Scientist: The target is a DUF5678 domain-containing protein from Pseudoxanthomas: MASLHTRNSDATAQIVDIDAELAYWKTRLNEDTFQVVGATVGDLERCLKIGYDAYLLHHRQEFDEIAPSLRDRLQRHCPDTPIGWYRAQPIMRAVWQRLKPATPAGHV

The starting binder is a nanobody: QLQLVESGGGLVQAGGSMRLSCAASRNDDIKWMGWHRQAPGKQRELVAKIINEFIVLADSVKGRFTISRDNTKNTVYLQMNSLKVEDTAVYYCAAGEFVFDPGYWGQGTQVTVSS

Predicted complex (target, then binder):
Amino acid sequence: MASLHTRNSDATAQIVDIDAELAYWKTRLNEDTFQVVGATVGDLERCLKIGYDAYLLHHRQEFDEIAPSLRDRLQRHCPDTPIGWYRAQPIMRAVWQRLKPATPAGHV
Amino acid sequence: QLQLVESGGGLVQAGGSMRLSCAASRNDDIKWMGWHRQAPGKQRELVAKIINEFIVLADSVKGRFTISRDNTKNTVYLQMNSLKVEDTAVYYCAAGEFVFDPGYWGQGTQVTVSS
């Protein structure tokens, strides 16, 4: 029964500094990914938070496996957002790319 | 209706330890559980959350507080060690489906750290 996964899950809880993460993205709002007509900083932050929720809850799956649920969450959580799914998806994917434990690069 | 029932709290000397518990009456719609606190004259702030294998901790409690969860009892625990006077606050259990949007709050329990 027990496997190498058990050793990894027993090692150390992963600490996430959410405030630092959101501050990181605020310095990047000028990037093309975040240039959405009509979107406020608040609209963008809600989108980022959905991406983080998804990662913390579902990080063992691939982003594309959970994308339909993220679309549903965007509609429920942000019904009046000017950020449609076409523009929201790359934002959420960028969050996942930043958080995913990459090989040696383990960075943004 | 989901209810969060806190226990623990009280008066403790600086340098001492205390353990808070919070039990949820149900576990549907709960993806995370955790603790916030509000000191007099300050805004409520995050202390700790636990979601799956992830722990979100405030910098001010890192190394001193430990959060754990017993999913069979829908209970979260906050072990507070090396307590300081500035840890004095009302501590609120919190839970929800979305990490950044607590859907449920406990009534709060007072923790007072005397020097």
């Amino acid at each position: 029964m027990a496997s190498l996964h058990t050793r990894n899950s027993d090692a150390t809880a992963q600490i996430v500094d959410i405030d630092a993460e959101l501050a990181y993205w605020k310095t990047r709002l000028n990037e093309d990914t975040f240039q959405v007509v009509g979107a406020t900083v608040g609209d963008l932050e809600r989108c980022l938070k959905i991406g983080y929720d998804a990662y913390l809850l579902h990080h063992r799956q691939e982003f594309d496996e959970i994308a339909p649920s993220l679309r549903d969450r965007l509609q429920r959580h942000c019904p009046d957002t000017p950020i449609g799914w076409y523009r929201a998806q790359p934002i959420m994917r960028a969050v996942w790319q930043r958080l995913k434990p990459a090989t040696p690069a383990g960075h943004v | 209706q989901l209810q969060l029932v806190e226990s623990g709290g009280g008066l403790v000397q600086a340098g001492g330890s205390m353990r808070l518990s919070c039990a949820a009456s149900r576990n549907d719609d709960i993806k995370w559980m955790g603790w916030h606190r509000q000191a007099p004259g300050k805004q409520r702030e995050l202390v700790a959350k636990i979601i799956n294998e992830f722990i979100v901790l405030a910098d001010s409690v890192k190394g001193r507080f430990t959060i754990s969860r017993d999913n069979t009892k829908n209970t979260v625990y906050l072990q507070m060690n090396s307590l300081k006077v500035e840890d004095t606050a009302v501590y609120y259990c919190a839970a929800g489906e979305f990490v950044f949007d607590p859907g449920y709050w406990g009534q709060g329990t007072q923790v007072t750290v005397s020097s």

Numbering each chain sequentially, without an antibody scheme, where do they meet?

Colleague: All the structures and outcomes here are computed, not measured. The binder's CDR2 pairs backbone to backbone with a target strand at Gln14 and Val16, and rests against the target's helical Leu56 and Leu57. CDR3 covers target residues including Ile18, Tyr52 and Asp53. This design is our initial baseline.

Scientist: Binder Ile51 rests on those two leucines. What does Ile51Met do?

Colleague: It is strongly disfavored by the calculation. No reliable pose emerges. Methionine is also hydrophobic, so isoleucine's branched shape may be what matters.

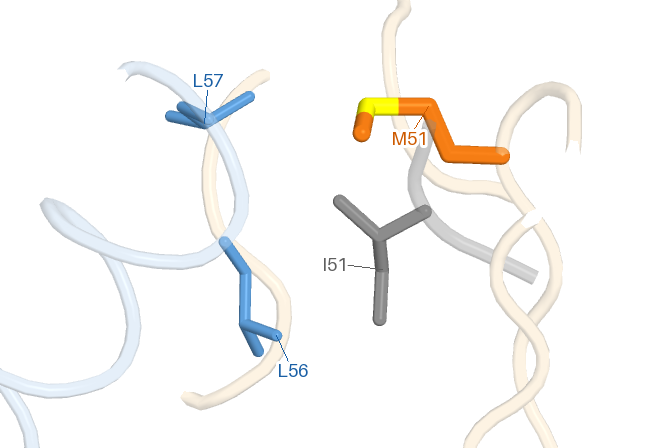
Ile51Met beside target Leu56 and Leu57, with the old side chain gray, the new one orange and target residues blue. In every panel, a dashed line is a polar contact in that particular model; the text counts only contacts that most of the models share.

Scientist: What about Phe98Ser, where the binder's ring lies against target Arg73?

Colleague: It is predicted to be neutral, and the baseline stays. Serine hydrogen-bonds to Arg73, perhaps making up for the lost packing.

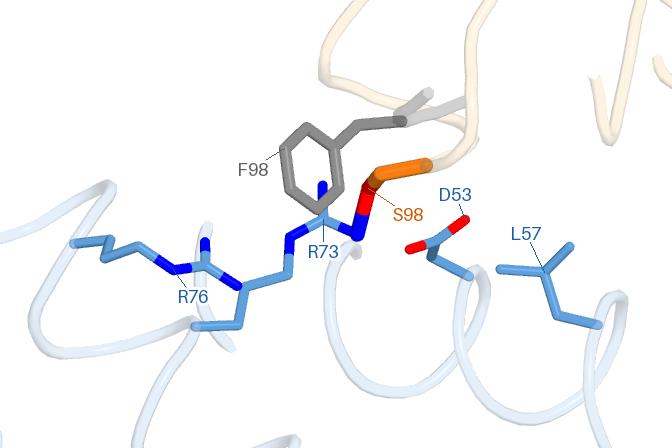
Phe98Ser with target Asp53, Leu57, Arg73 and Arg76.

Scientist: Take Glu53Leu with Val99Lys. Binder Glu53 pairs with the backbone of target Gln14, hydrogen-bonds to His59 and forms a salt bridge with Arg60. Binder Val99 touches target Asp53 and bonds to it through the backbone.

Colleague: The pair is predicted to be highly deleterious. The binder's placement becomes uncertain. Losing the salt bridge could outweigh any attraction of lysine to target Asp53, but either mutation may be responsible.

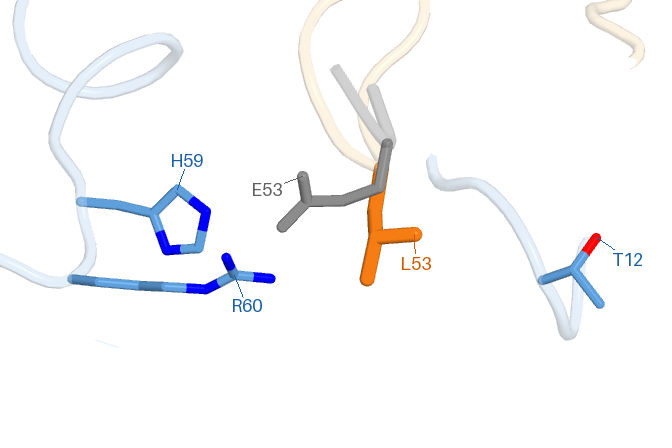
Glu53Leu with target Thr12, His59 and Arg60.

Scientist: Binder Phe54 sits among target Gln14, Val16, Tyr55, Leu56 and His59. How does Phe54Trp fare?

Colleague: The calculation strongly disfavors it and finds no dependable pose. The larger ring probably fits poorly between strand and helix.

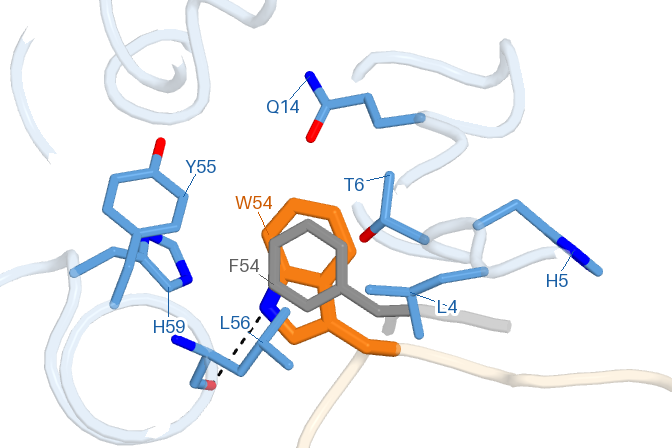
Phe54Trp with target Gln14, Tyr55, Leu56 and His59.

Scientist: And Val56Tyr with Leu57Lys? Binder Val56 touches target Ile18, while the binder's own Leu57 touches target Ile15.

Colleague: That design is disfavored, with no trustworthy pose. Both mutations bring polar groups to hydrophobic contacts, a plausible cost that cannot be assigned to just one.

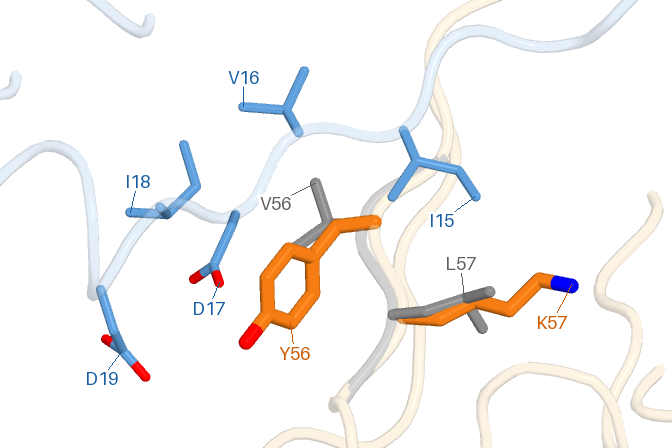
Val56Tyr and Leu57Lys laid onto the earlier design's pose, with target Ile15 through Asp19.

Scientist: Suppose binder Val56, against target Ile18, changes alone, as Val56Phe?

Colleague: The prediction is neutral, so valine stays. The pose shifts, and the ring meets target Leu4 and Leu56 instead. Binder Val99 loses its packing on target Asp53, while binder Asp59 moves away from the like charge of target Asp17. Gains and losses may cancel.

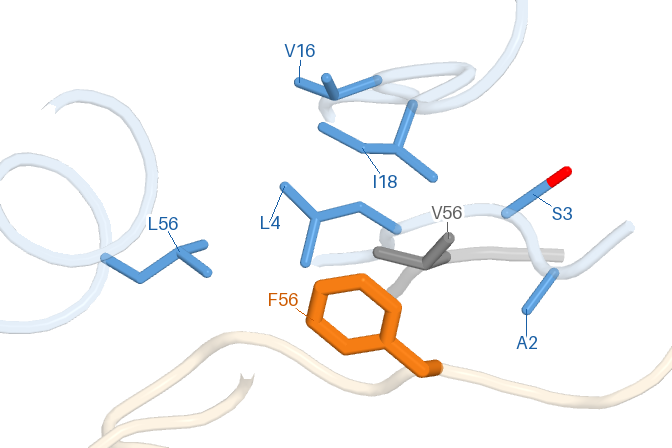
Val56Phe with target Leu4, Val16, Ile18 and Leu56.

Scientist: What of Asn52Met with Asp101Asn? Binder Asn52 hydrogen-bonds to the backbone of target Leu56 and Leu57, and binder Asp101 touches target His77.

Colleague: Together they are predicted to be deleterious, and the pose is unresolved. Methionine cannot replace asparagine's side-chain hydrogen bonds, a likely cost, though removing the charge could also contribute.

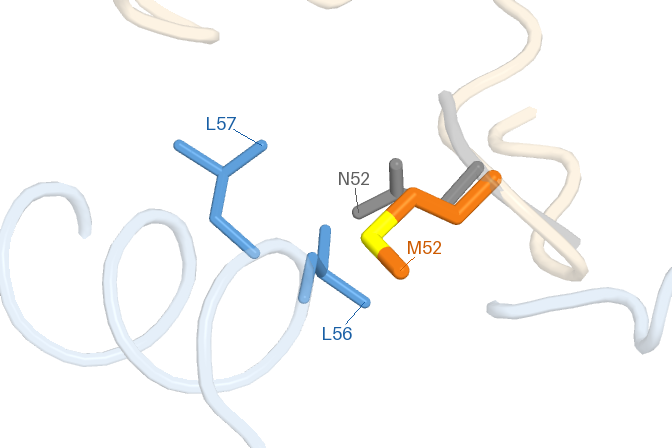
Asn52Met with target Leu56 and Leu57.

Scientist: How about Val56Ile, at the binder's contact with target Ile18?

Colleague: It is favored by the calculation and joins the baseline. Isoleucine still touches Ile18. Its extra carbon may fill that hydrophobic contact better without the rearrangement seen with phenylalanine.

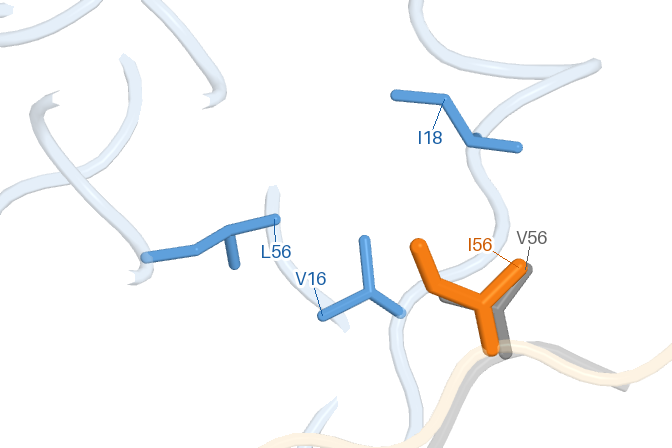
Val56Ile with target Val16, Ile18 and Leu56.

Scientist: On this baseline, binder Ile51 still touches target Leu56 and Leu57. What does Ile51Met do here?

Colleague: Again it is strongly disfavored. Methionine reaches both leucines, but its neighbors suffer: binder Asn52 loses its bond to target Leu57, and binder Glu53 and Phe54 lose packing on target His59 and Tyr55, respectively. The longer chain seems to unsettle CDR2.

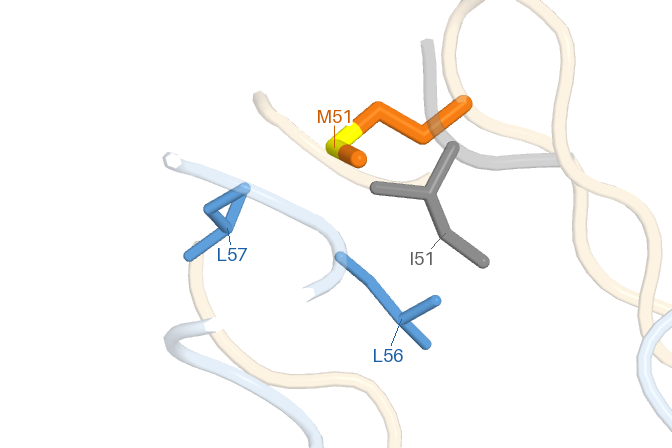
Ile51Met with target Leu56 and Leu57.

Scientist: Consider Phe98Ser with Val99Ile. Binder Phe98 now touches target Arg73 and His77. Binder Val99 touches target Asp53, Leu56 and Leu57, with its backbone bonded to Asp53.

Colleague: This design is predicted to be beneficial, and both mutations enter the baseline. Serine hydrogen-bonds to target Asp53, while isoleucine keeps the backbone bond and nestles against target Ile18 and Leu56. Binder Asp59 also leaves the like charge of target Asp19. Since the serine alone is neutral on the starting design, hydrophobic packing is a tempting explanation, but Val99Ile is not isolated.

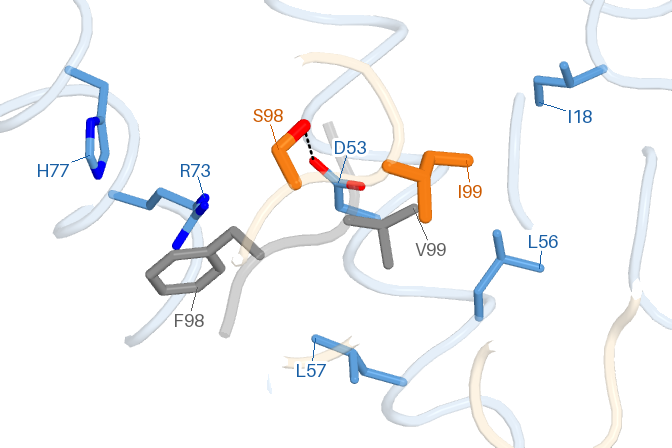
Val99Ile and Phe98Ser with target Ile18, Asp53, Leu56 and Arg73.

Scientist: And Phe54Val with Phe100Tyr? Binder Phe54 lies between the target's strand and helix, and binder Phe100 among target Ile18, Leu22, Lys49, Tyr52 and Asp53.

Colleague: The calculation heavily disfavors the pair and cannot place the binder reliably. Valine may leave a gap, and tyrosine's hydroxyl may be hard to accommodate, but this design cannot separate the two.

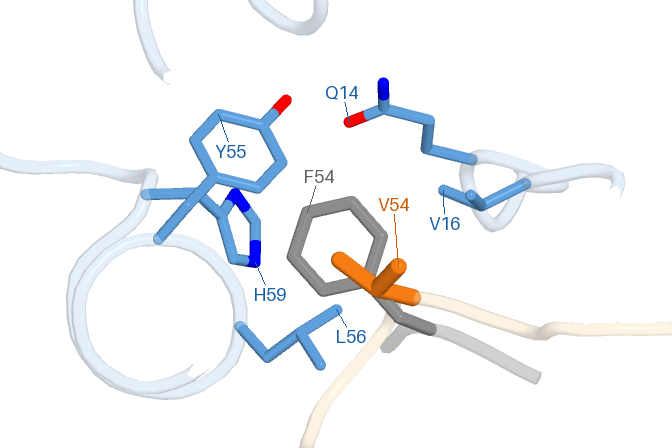
Phe54Val with target Gln14, Val16, Tyr55, Leu56 and His59.

Scientist: What about Ile51Val with Glu97Lys? Binder Ile51 rests on target Leu56 and Leu57, while binder Glu97 only grazes target Arg73.

Colleague: They are predicted to be strongly deleterious. Valine keeps both leucine contacts, lysine brushes target Leu57, and binder Ile55 gains contact with target Ile15. These contacts do not explain the result.

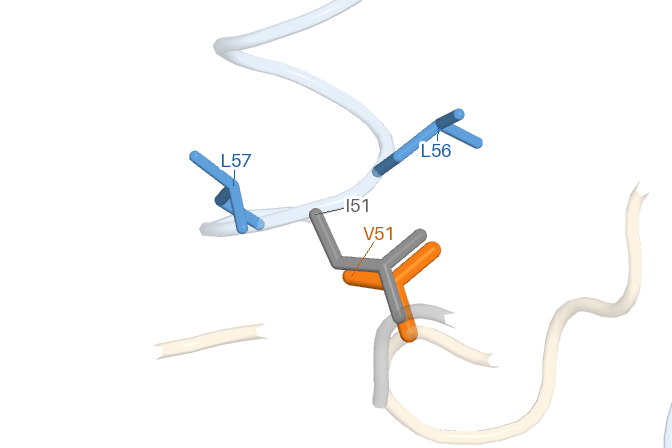
Ile51Val with target Leu56 and Leu57.

Scientist: Take Glu53Leu with Phe100Gln. Binder Glu53 engages target Gln14, His59 and Arg60, and binder Phe100 occupies the patch around target Leu22 and Tyr52.

Colleague: This is strongly disfavored, and no credible pose remains. The design gives up both a salt bridge and aromatic packing, and either loss might suffice.

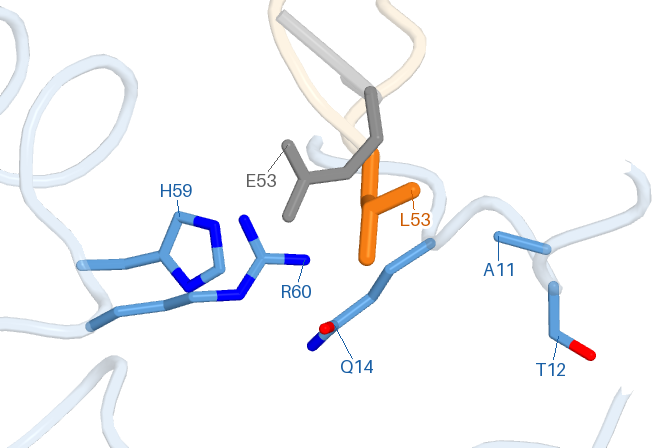
Glu53Leu with target Gln14, His59 and Arg60.

Scientist: How does Phe100Tyr fare alone, in that same target patch?

Colleague: It is predicted to be highly deleterious. The pose shifts, leaving tyrosine only skimming target Asp53. Binder Ile99 trades packing on target Ile18 for Asp53, and CDR2 loses packing on target His59 and Tyr55 while gaining Ile15. The largely hydrophobic patch probably lacks room or a bonding partner for the hydroxyl.

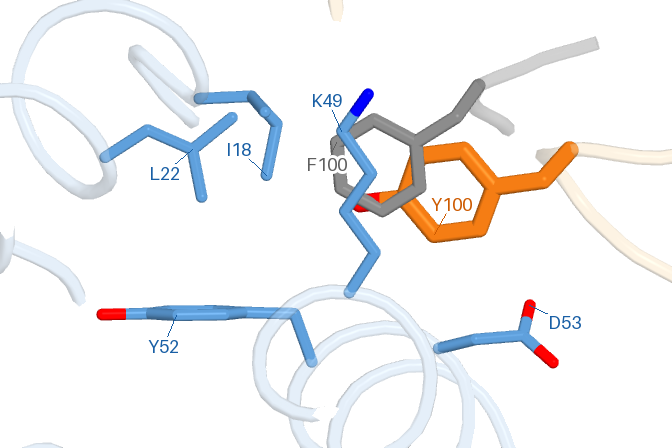
Phe100Tyr with target Ile18, Leu22, Lys49, Tyr52 and Asp53.

Scientist: And Phe54Asn, where the binder's ring meets target Val16, Tyr55 and their neighbors?

Colleague: The calculation strongly disfavors it, leaving the pose uncertain. A small polar amide likely cannot replace the ring's packing. Taken with tryptophan, this suggests a site selective for both size and hydrophobicity.

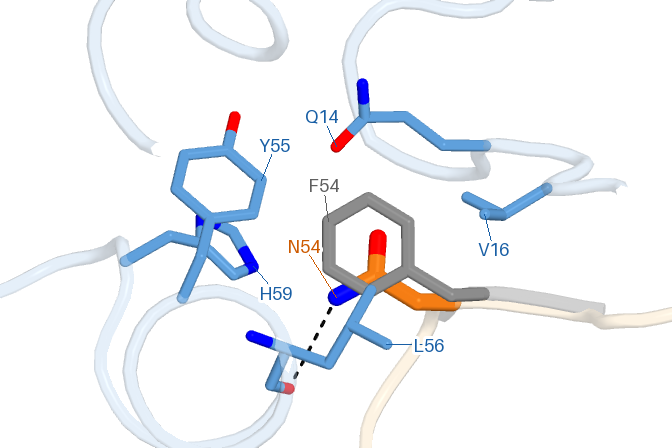
Phe54Asn with target Gln14, Val16, Tyr55, Leu56 and His59.

Scientist: What of Ile55Leu with Ser98Ile? Binder Ile55 touches target Ala13 and pairs with the backbone of Gln14 and Val16. Binder Ser98 hydrogen-bonds to target Asp53.

Colleague: The combination is predicted to be strongly deleterious. Leucine keeps those strand contacts and adds target Ile15. Binder Ile98 gives up the hydrogen bond and lies against target Arg73 and His77. Elsewhere, binder Asp59 approaches the like charge of target Asp19, and binder Glu53, Phe54 and Ile99 lose packing on target His59, Tyr55 and Ile18, respectively. Either mutation may be disturbing the wider fit.

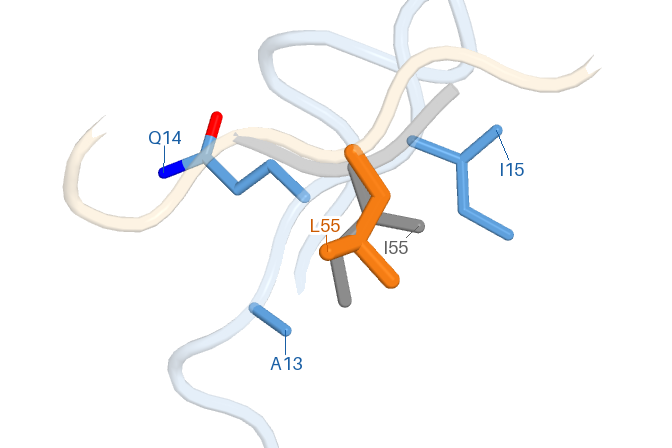
Ile55Leu with target Ala13, Gln14 and Ile15.

Scientist: Which design is best overall?

Colleague: The one carrying Val56Ile, Phe98Ser and Val99Ile, which the calculation strongly favors over the start and models with a confident interface. Its sequence is: QLQLVESGGGLVQAGGSMRLSCAASRNDDIKWMGWHRQAPGKQRELVAKIINEFIILADSVKGRFTISRDNTKNTVYLQMNSLKVEDTAVYYCAAGESIFDPGYWGQGTQVTVSS

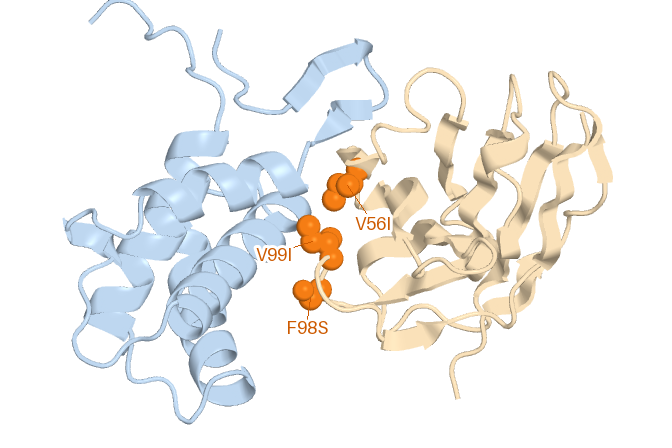
The final complex, with the target pale blue, the binder pale orange and the side chains changed by Val56Ile, Phe98Ser and Val99Ile as orange spheres.

Scientist: So what does this target want from a binder?

Colleague: The predictions favor a CDR2 whose backbone at positions 53 and 55 pairs with the target strand, and phenylalanines at binder positions 54 and 100. They favor isoleucine at binder 51, against the target's leucines, and at binder 56, against target Ile18. In CDR3, Ser98 and Ile99 are favored together, combining hydrogen bonds to target Asp53 with hydrophobic packing. Binder Asn52 and Glu53 seem worth keeping for their polar contacts, though that evidence comes from paired mutations.

The clearest things to avoid in the binder, by these predictions, are methionine at 51, a larger ring or small polar group at 54, and an added hydroxyl at 100. Even chemically conservative mutations are strongly disfavored at those positions.